Target, a reverse transcriptase/retrotransposon-derived RNase H-like domain-containing protein from Austropuccinia psidii MF-1: MTVDRVKAFDSLTEALTTAPLLLMPDFKLPFKLYIEASGDGLGAALHQAQIINDKSVEGPICFISRQIKPTEAIYGASQMACLCLVWALEKLNYFLEGCVFEVITDCTAVK

Starting nanobody: QWQLVESGGGLVQAGGSLRLSCTASGFTFSRAIMGWYRQTAGNEREWVAFIFPGGSPYYADSVKGRFTISRDNAKNTVYLQMNSLKPEDTAVYYCAAIYSGPGGGISYRFYWGQGTPVTVSS

Folding the sequences together gives this model.
């Protein structure tokens, strides 16, 4: 088996083992945006509750993350939470522009 | 070379408790969002809970107040404590990891375990 065929086999195996967890977005329905800012970085998970087989099922649409920049390491908790929210809104603008959404976070400064 | 190994599933009476564990290797666990999903026969996998790298946990409405997700980054392990179990919690439970490589961003990979069956009898 050549290197190219081994790479193709590994890619196919990986695709099968990562079968989609993600929902297709329905832009007529509200989104849920979960965020976290911590010493480990910024993260966001975009979810939506959809009716599937006559049941309400919540699932993920997408995920984003990044590392904290050195200049951001000195931020307080409130500044980090606001940074995370602004960053997530910018990155996920395609989904959220003109849509209803709820922001879900542990940080009281954002609430 | 990534691997997720679930344990702790089994048969339990309604109202009982189980603790699921999932140990990970082959990726940077401390940067991954870890989660639990479940699947009943004939249905899509349903989100149960996830936990951010920094420890913020979130839950599906159907399990809030009964289930607790936690993580131990030193042991590369995520846990799901399931209390007050109901027959409708019967499913195969899958550990999942969502890892964006060193650069971060939208380009991320999903890793799955093989699942651990949980049966809650009435």
């Amino acid at each position: 088996m050549t290197v190219d065929r081994v790479k193709a086999f590994d890619s196919l195996t990986e695709a099968l083992t990562t079968a989609p967890l993600l929902l297709m977005p329905d832009f007529k329905l509200p989104f849920k945006l979960y965020i976290e800012a911590s010493g480990d970085g910024l993260g966001a998970a975009l979810h939506q509750a959809q009716i599937i087989n006559d049941k309400s099922v919540e699932g993920p649409i997408c995920f984003i993350s990044r590392q904290i920049k050195p200049t951001e390491a000195i931020y307080g908790a409130s500044q980090m939470a606001c940074l995370c929210l602004v960053w997530a809104l910018e990155k996920l603008n395609y989904f959220l522009e003109g849509c209803v959404f709820e922001v879900i976070t542990d940080c009281t400064a954002v609430k | 070379q990534w691997q997720l190994v679930e344990s702790g599933g089994g048969l339990v009476q309604a109202g009982g408790s189980l603790r699921l564990s999932c140990t990970a290797s082959g990726f940077t666990f401390s940067r991954a969002i870890m989660g639990w999903y479940r699947q009943t026969a004939g249905n899509e996998r349903e989100w149960v809970a996830f936990i951010f790298p920094g420890g913020s946990p979130y839950y599906a409405d159907s399990v809030k107040g009964r289930f607790t997700i936690s993580r131990d980054n030193a042991k590369n392990t995520v846990y799901l404590q399931m209390n007050s179990l109901k027959p409708e919690d019967t499913a195969v439970y899958y550990c999942a990891a969502i890892y964006s490589g060193p650069g971060g961003g939208i380009s991320y990979r999903f890793y799955w375990g093989q699942g651990t069956p949980v049966t809650v009898s009435s």

The site centers on target strands carrying Tyr34 to Glu36, Gly43 to His47, and Phe63 to Ser65, flanked by a loop with Leu21 and Leu22. The binder covers it with its three CDR loops and several framework aromatics. Numbering is sequential along each chain, not an antibody scheme. All structures and binding effects here are computed estimates, not measurements.

## Candidate 1

The replacement is serine 100 to threonine in CDR3, where the serine hydrogen-bonds to target Ser65. It likely makes the binder neither tighter nor looser, so the starting design remains the parent, the best design so far. Threonine keeps the hydroxyl and its bond. Elsewhere, binder Tyr108 reaches target Leu22, while binder Gly105 loses its backbone bond to target Ser65.

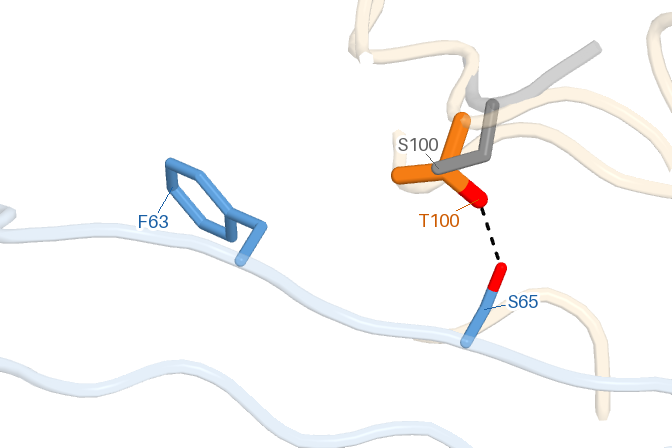
Serine 100 to threonine, with the old side chain gray, the new one orange, and target Phe63 and Ser65 blue. Each close-up shows one of several predicted models, with close polar atoms joined by dashes; the text goes by what most predictions agree on, which may be fewer bonds.

## Candidate 2

Isoleucine 33 to tyrosine changes a CDR1 residue resting against target Phe63. With it, predicted affinity is far lower, and the parent stays. No reliable pose emerges; the larger ring may lack room among its present neighbors.

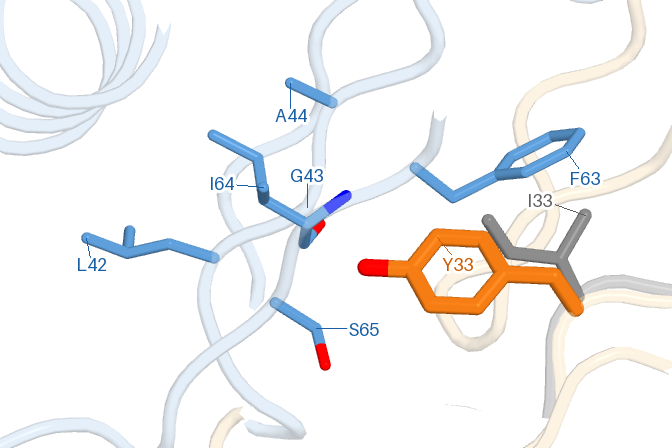
Isoleucine 33 to tyrosine, overlaid on the parent's pose, with target Gly43, Ala44, Phe63 and Ile64.

## Candidate 3

CDR3 takes isoleucine 98 to threonine and isoleucine 106 to aspartate. The old residues touch target Phe63 and Ile64, respectively. When both enter the parent, predicted binding improves, and this becomes the new parent.

Thr98 still touches target Phe63, while binder Asp106 hydrogen-bonds to target Trp87 and forms a salt bridge with target Lys91. The framework gains contacts with target Pro60 and Leu21, though binder Gly105 loses its backbone bond. Charge pairing plausibly helps, but neither replacement is tested alone.

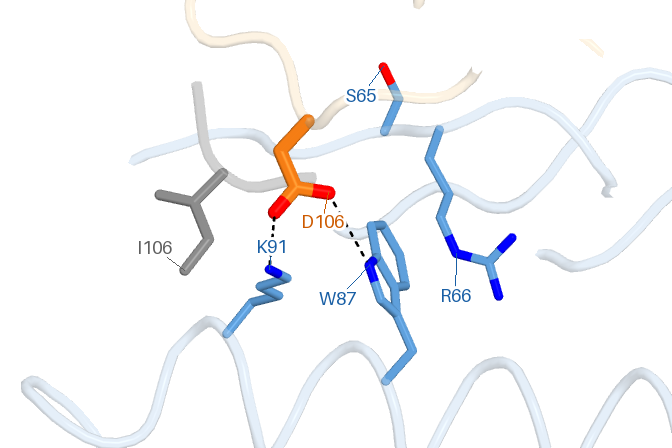
Isoleucine 106 to aspartate, with the old binder overlaid on the new pose, near target Trp87 and Lys91.

## Candidate 4

Isoleucine 33 to tryptophan comes with glycine 54 to lysine in CDR2. The isoleucine touches target Phe63, and the glycine backbone bonds to target Glu36. This candidate probably binds far worse and is dropped.

Trp33 spreads over target Gly43 to Ala45 and Phe63, and Lys54 trades the backbone bond for a salt bridge with target Asp106. Binder Phe52 loses target Gly43 and Ala44, suggesting that the tryptophan crowds it, though the lysine may also contribute.

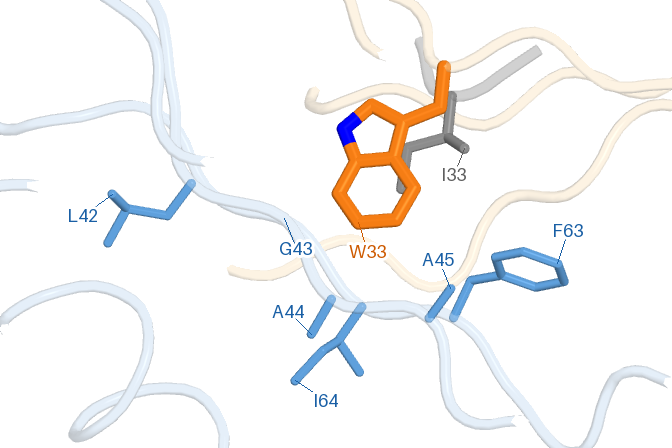
Isoleucine 33 to tryptophan, with target Gly43, Ala44, Ala45 and Phe63.

## Candidate 5

Isoleucine 33 to tyrosine returns against target Phe63, now in a parent carrying Thr98 and Asp106. It likely makes a tighter binder and is carried forward.

Tyr33 lies against target Ala44, Phe63 and Ile64 and hydrogen-bonds to the backbones of Ala44 and Ile64. Binder Gly105 regains its bond. The contrast with candidate 2 points to context: binder positions 33 and 98 both touch target Phe63, so the smaller Thr98 may leave room for the ring.

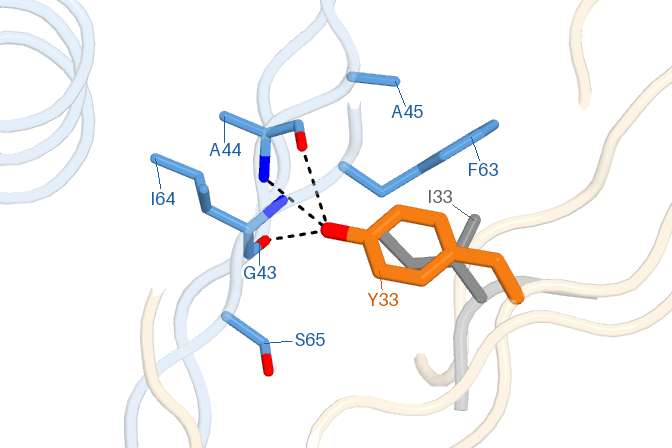
Isoleucine 33 to tyrosine, with target Ala44, Phe63 and Ile64.

## Candidate 6

Phenylalanine 52 to asparagine replaces a CDR2 ring touching target Tyr34, Ile35, Glu36, Gly43 and Ala44. Once it is in, computed affinity is far lower, so the parent stands. The complex cannot be placed with confidence. A small amide presumably cannot cover the strands as the ring does.

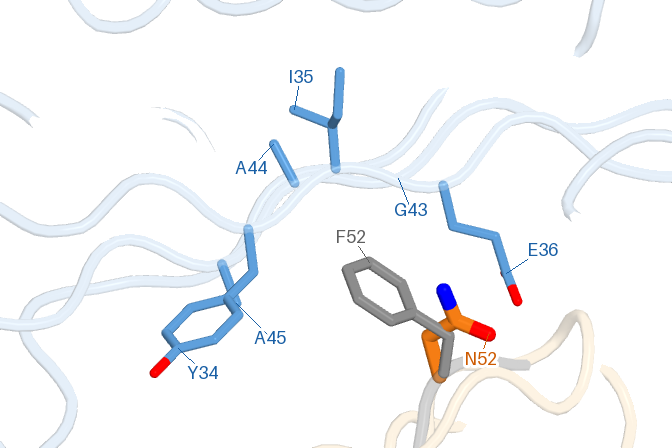
Phenylalanine 52 to asparagine, overlaid on the parent's pose, with target Tyr34 to Glu36 and Gly43 to Ala45.

## Candidate 7

Phenylalanine 50 to leucine in CDR2 accompanies glycine 103 to serine in CDR3. The ring contacts target Tyr34, Ala45 and His47; the glycine grazes target Gln67. Modelled binding declines sharply, and neither is kept. Lost aromatic packing is a reasonable guess, but there is no dependable pose to check.

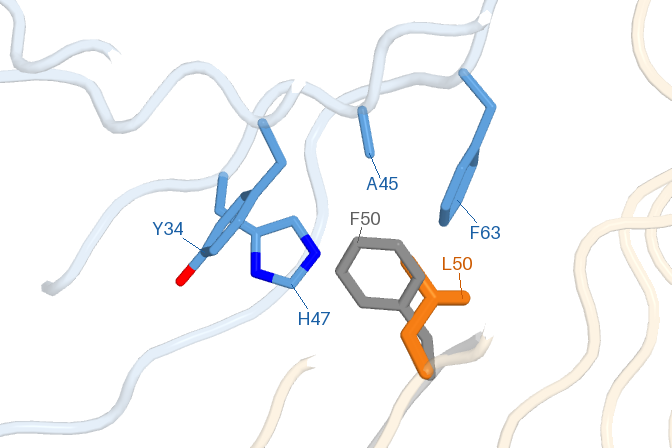
Phenylalanine 50 to leucine, overlaid on the parent's pose, with target Tyr34, Ala45 and His47.

## Candidate 8

Serine 56 to histidine alters a CDR2 residue that bonds to target Glu36 through both backbone and side chain. The candidate probably binds about the same, and serine stays. His56 preserves those bonds and adds one to target Asp106, which may only repay the cost of displacing water.

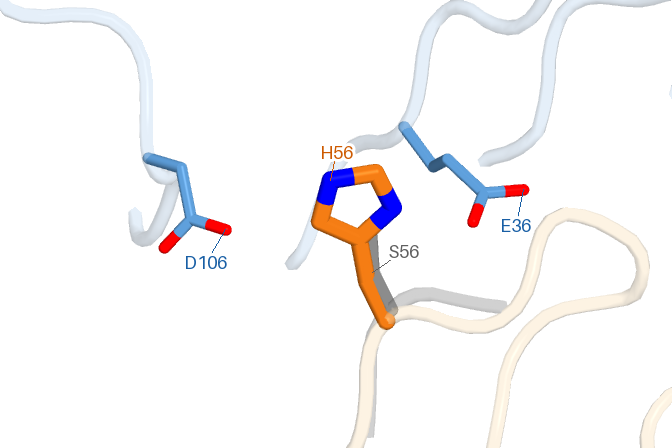
Serine 56 to histidine, with target Glu36 and Asp106.

## Candidate 9

Proline 53 to asparagine changes a CDR2 residue that only brushes target Glu36. It likely makes a much looser binder and is discarded. Asn53 skims target Glu36 and Asp40, while binder Tyr33 loses its packing against target Ala44 and binder Gly105 its backbone bond. Proline's rigidity may hold the loop in shape.

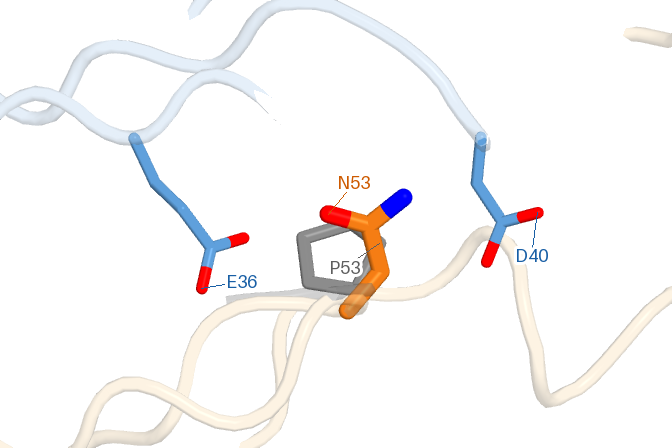
Proline 53 to asparagine, with target Glu36 and Asp40.

## Candidate 10

The replacements are tyrosine 33 to leucine and phenylalanine 50 to tryptophan. The tyrosine bonds to the target backbone at Ala44 and Ile64; the phenylalanine meets target Tyr34, Ala45 and His47. With both in place, expected affinity is far lower, and the parent remains.

Leu33 touches only target Phe63. Trp50 bonds to target His47 but packs against Phe63 instead of the former partners. Either the missing hydroxyl or the altered ring packing could be responsible.

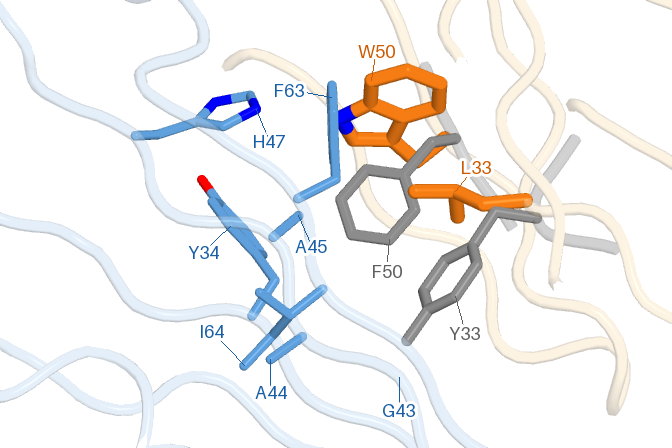
Tyrosine 33 to leucine and phenylalanine 50 to tryptophan, with target Ala44, His47, Phe63 and Ile64.

## Candidate 11

Phenylalanine 50 to valine and phenylalanine 52 to methionine replace the CDR2 rings covering the target strands around Tyr34 and Ala44. Predicted binding declines steeply, and both are rejected. The pose is uncertain; these aliphatic side chains probably lack the flat surface that suits this patch.

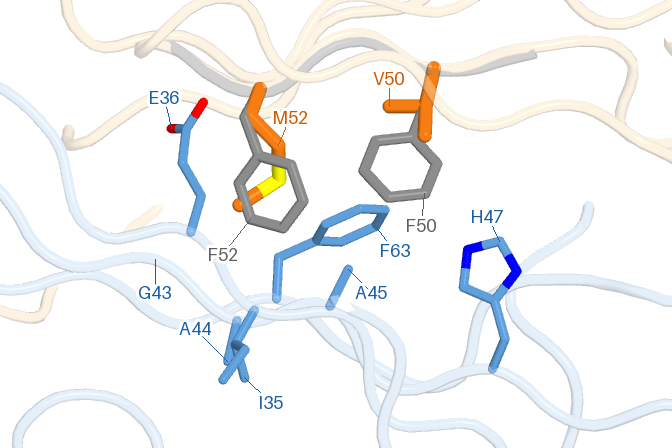
Phenylalanine 50 to valine and phenylalanine 52 to methionine, overlaid on the parent's pose, with target Ile35, Ala44 and His47.

## Candidate 12

Glycine 54 to serine in CDR2 joins glycine 105 to leucine in CDR3. The glycine backbones bond to target Glu36 and Ser65, respectively. The candidate probably binds about as well as the parent, which stays.

Ser54 bonds to target Glu36, binder Gly55 stops doing so, and Leu105 finds no lasting partner. The lost backbone bonds appear dispensable or compensated.

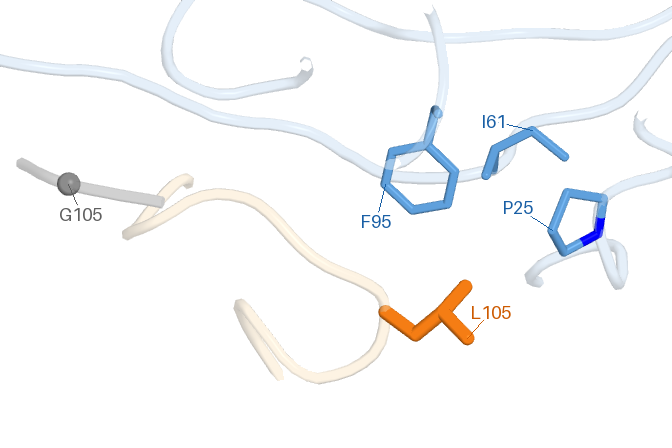
Glycine 105 to leucine, with the old binder overlaid on the new pose, and target Pro25, Ile61 and Phe95.

## Candidate 13

CDR3 takes threonine 98 to leucine and proline 102 to serine. The threonine rests on target Phe63; the proline scarcely reaches target Gln67. The pair likely makes the binder far looser and is dropped. No trustworthy pose results. Leucine may crowd binder Tyr33, echoing candidate 2, or losing proline may slacken the loop.

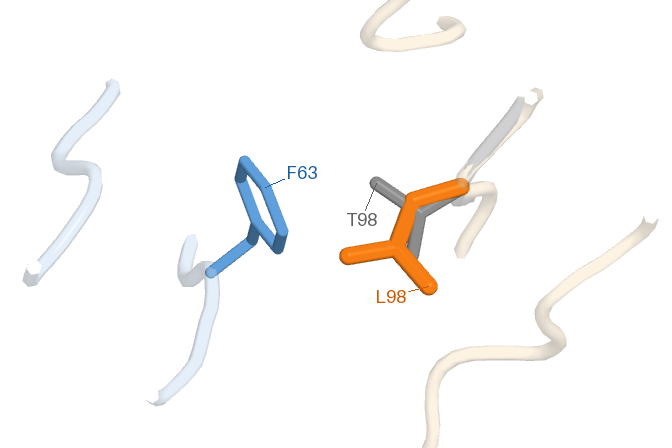
Threonine 98 to leucine, overlaid on the parent's pose, with target Phe63.

## Candidate 14

Arginine 31 to lysine in CDR1 comes with glycine 55 to glutamate in CDR2. The arginine grazes target Gln67, and the glycine backbone bonds to target Glu36. Once both are in, predicted affinity is far lower, and neither is kept.

Lys31 still grazes target Gln67, but Glu55 loses the bond and the binder shifts, costing its Tyr33 and Gly105 some contact. Repulsion from target Glu36 or strain in the turn could explain this.

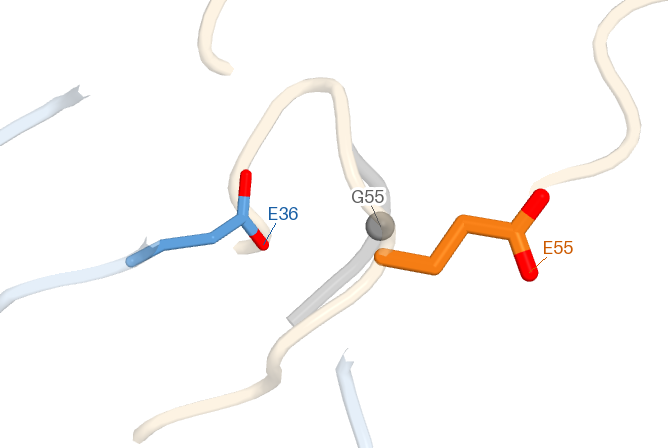
Glycine 55 to glutamate, with target Glu36.

## Candidate 15

CDR3 takes arginine 109 to tyrosine and phenylalanine 110 to tyrosine. The arginine has no stable target partner; the phenylalanine touches target Leu22 and Phe63. Modelled binding improves, making this the parent.

Tyr109 also lacks a steady contact, while Tyr110 lies on target Leu21 and Leu22. Binder Tyr108 gains packing with target Ile64 and a bond to the target Ser65 backbone. The loop may sit better, though the credit cannot be divided.

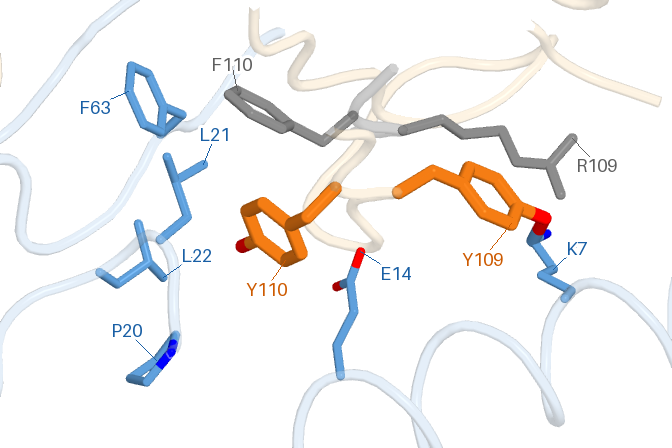
Arginine 109 to tyrosine and phenylalanine 110 to tyrosine, with target Leu21, Leu22 and Phe63.

## Candidate 16

Glycine 54 to histidine accompanies tyrosine 108 to phenylalanine. The glycine bonds to target Glu36; the tyrosine touches target Phe63 and Ile64 and bonds to Ser65. The candidate probably binds about the same, leaving the parent in place.

His54 keeps the backbone bond, adds a bond to target Ser38 and touches target Asp40. Phe108 keeps the packing without the hydroxyl bond. The effects may be small or may cancel.

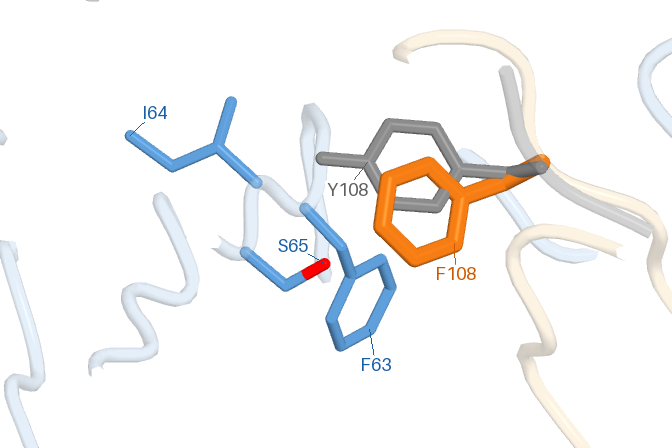
Tyrosine 108 to phenylalanine, with target Phe63, Ile64 and Ser65.

## Candidate 17

Tyrosine 110 to proline replaces the CDR3 ring lying on target Leu21 and Leu22. It likely makes a looser binder, so tyrosine stays. Pro110 reaches only Leu21, and reduced hydrophobic coverage or a constrained backbone may be the cost.

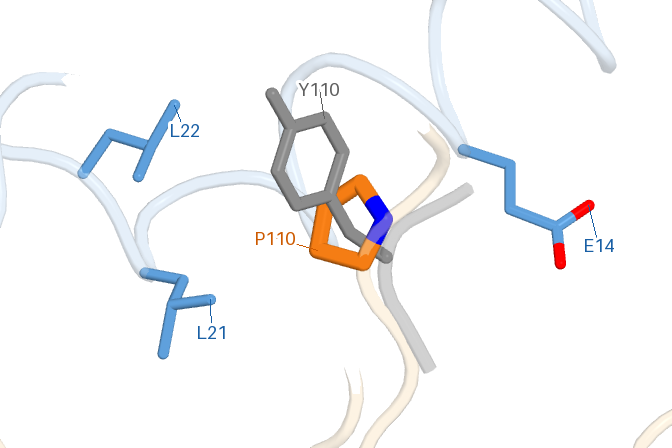
Tyrosine 110 to proline, with target Glu14, Leu21 and Leu22.

## Candidate 18

Phenylalanine 52 to methionine joins threonine 98 to valine. The ring covers target Tyr34 to Glu36, Gly43 and Ala44; the threonine touches target Phe63. With both in the sequence, computed affinity is far lower, and the parent stands.

Met52 keeps all but target Gly43, and Val98 still meets target Phe63, but binder Asp106 loses its salt bridge to target Lys91. These modest changes do not fully explain so large a drop.

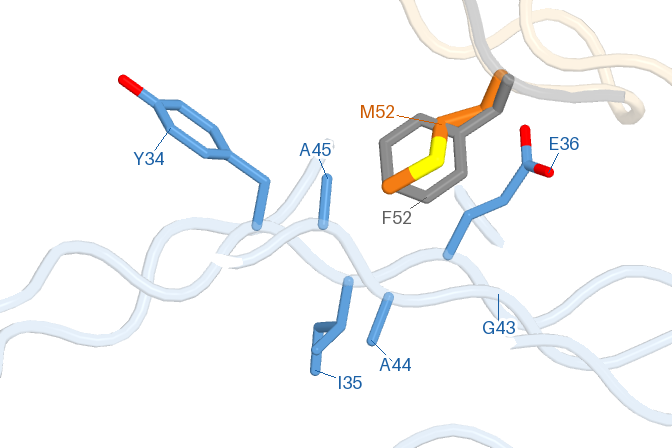
Phenylalanine 52 to methionine, with target Tyr34 to Glu36 and Gly43 to Ala45.

## The best design and what the target wants

Candidate 15 is the best overall. It carries Tyr33, Thr98, Asp106, Tyr109 and Tyr110, has a confidently modelled interface, and is predicted to bind far better than the start.

Final sequence: QWQLVESGGGLVQAGGSLRLSCTASGFTFSRAYMGWYRQTAGNEREWVAFIFPGGSPYYADSVKGRFTISRDNAKNTVYLQMNSLKPEDTAVYYCAATYSGPGGGDSYYYYWGQGTPVTVSS

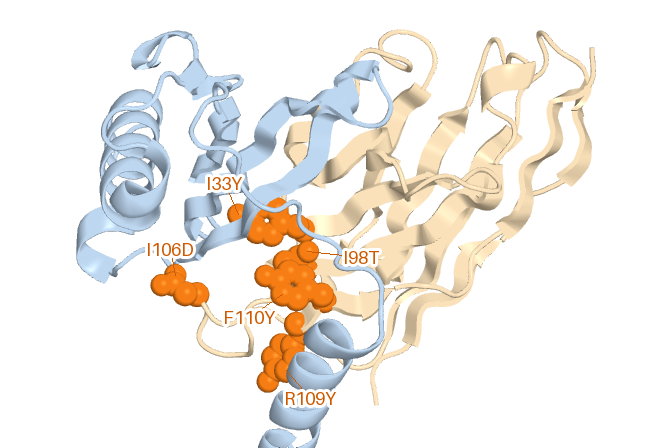
The final complex, with the target pale blue, the binder pale orange, and side chains that differ from the start as orange spheres.

The predictions favor an aromatic face against the target strands: phenylalanines at binder positions 50 and 52, and a tyrosine at 33 that bonds to the target backbone. That tyrosine helps only after Thr98 and Asp106 arrive, plausibly because position 98 must be small. They also favor an acid at binder 106 facing target Lys91, a ring at 108 over target Phe63 and Ile64, and a ring at 110 over target Leu21 and Leu22.

Around target Glu36, the predictions favor keeping binder Pro53 and Gly55, while binder positions 54 and 56 accept serine or histidine in the combinations tried. They disfavor asparagine at binder 52 or 53 and proline at 110. On the less certain evidence of paired replacements, they also disfavor resizing Phe50, tryptophan or leucine at 33, leucine at 98, and an acid at 55.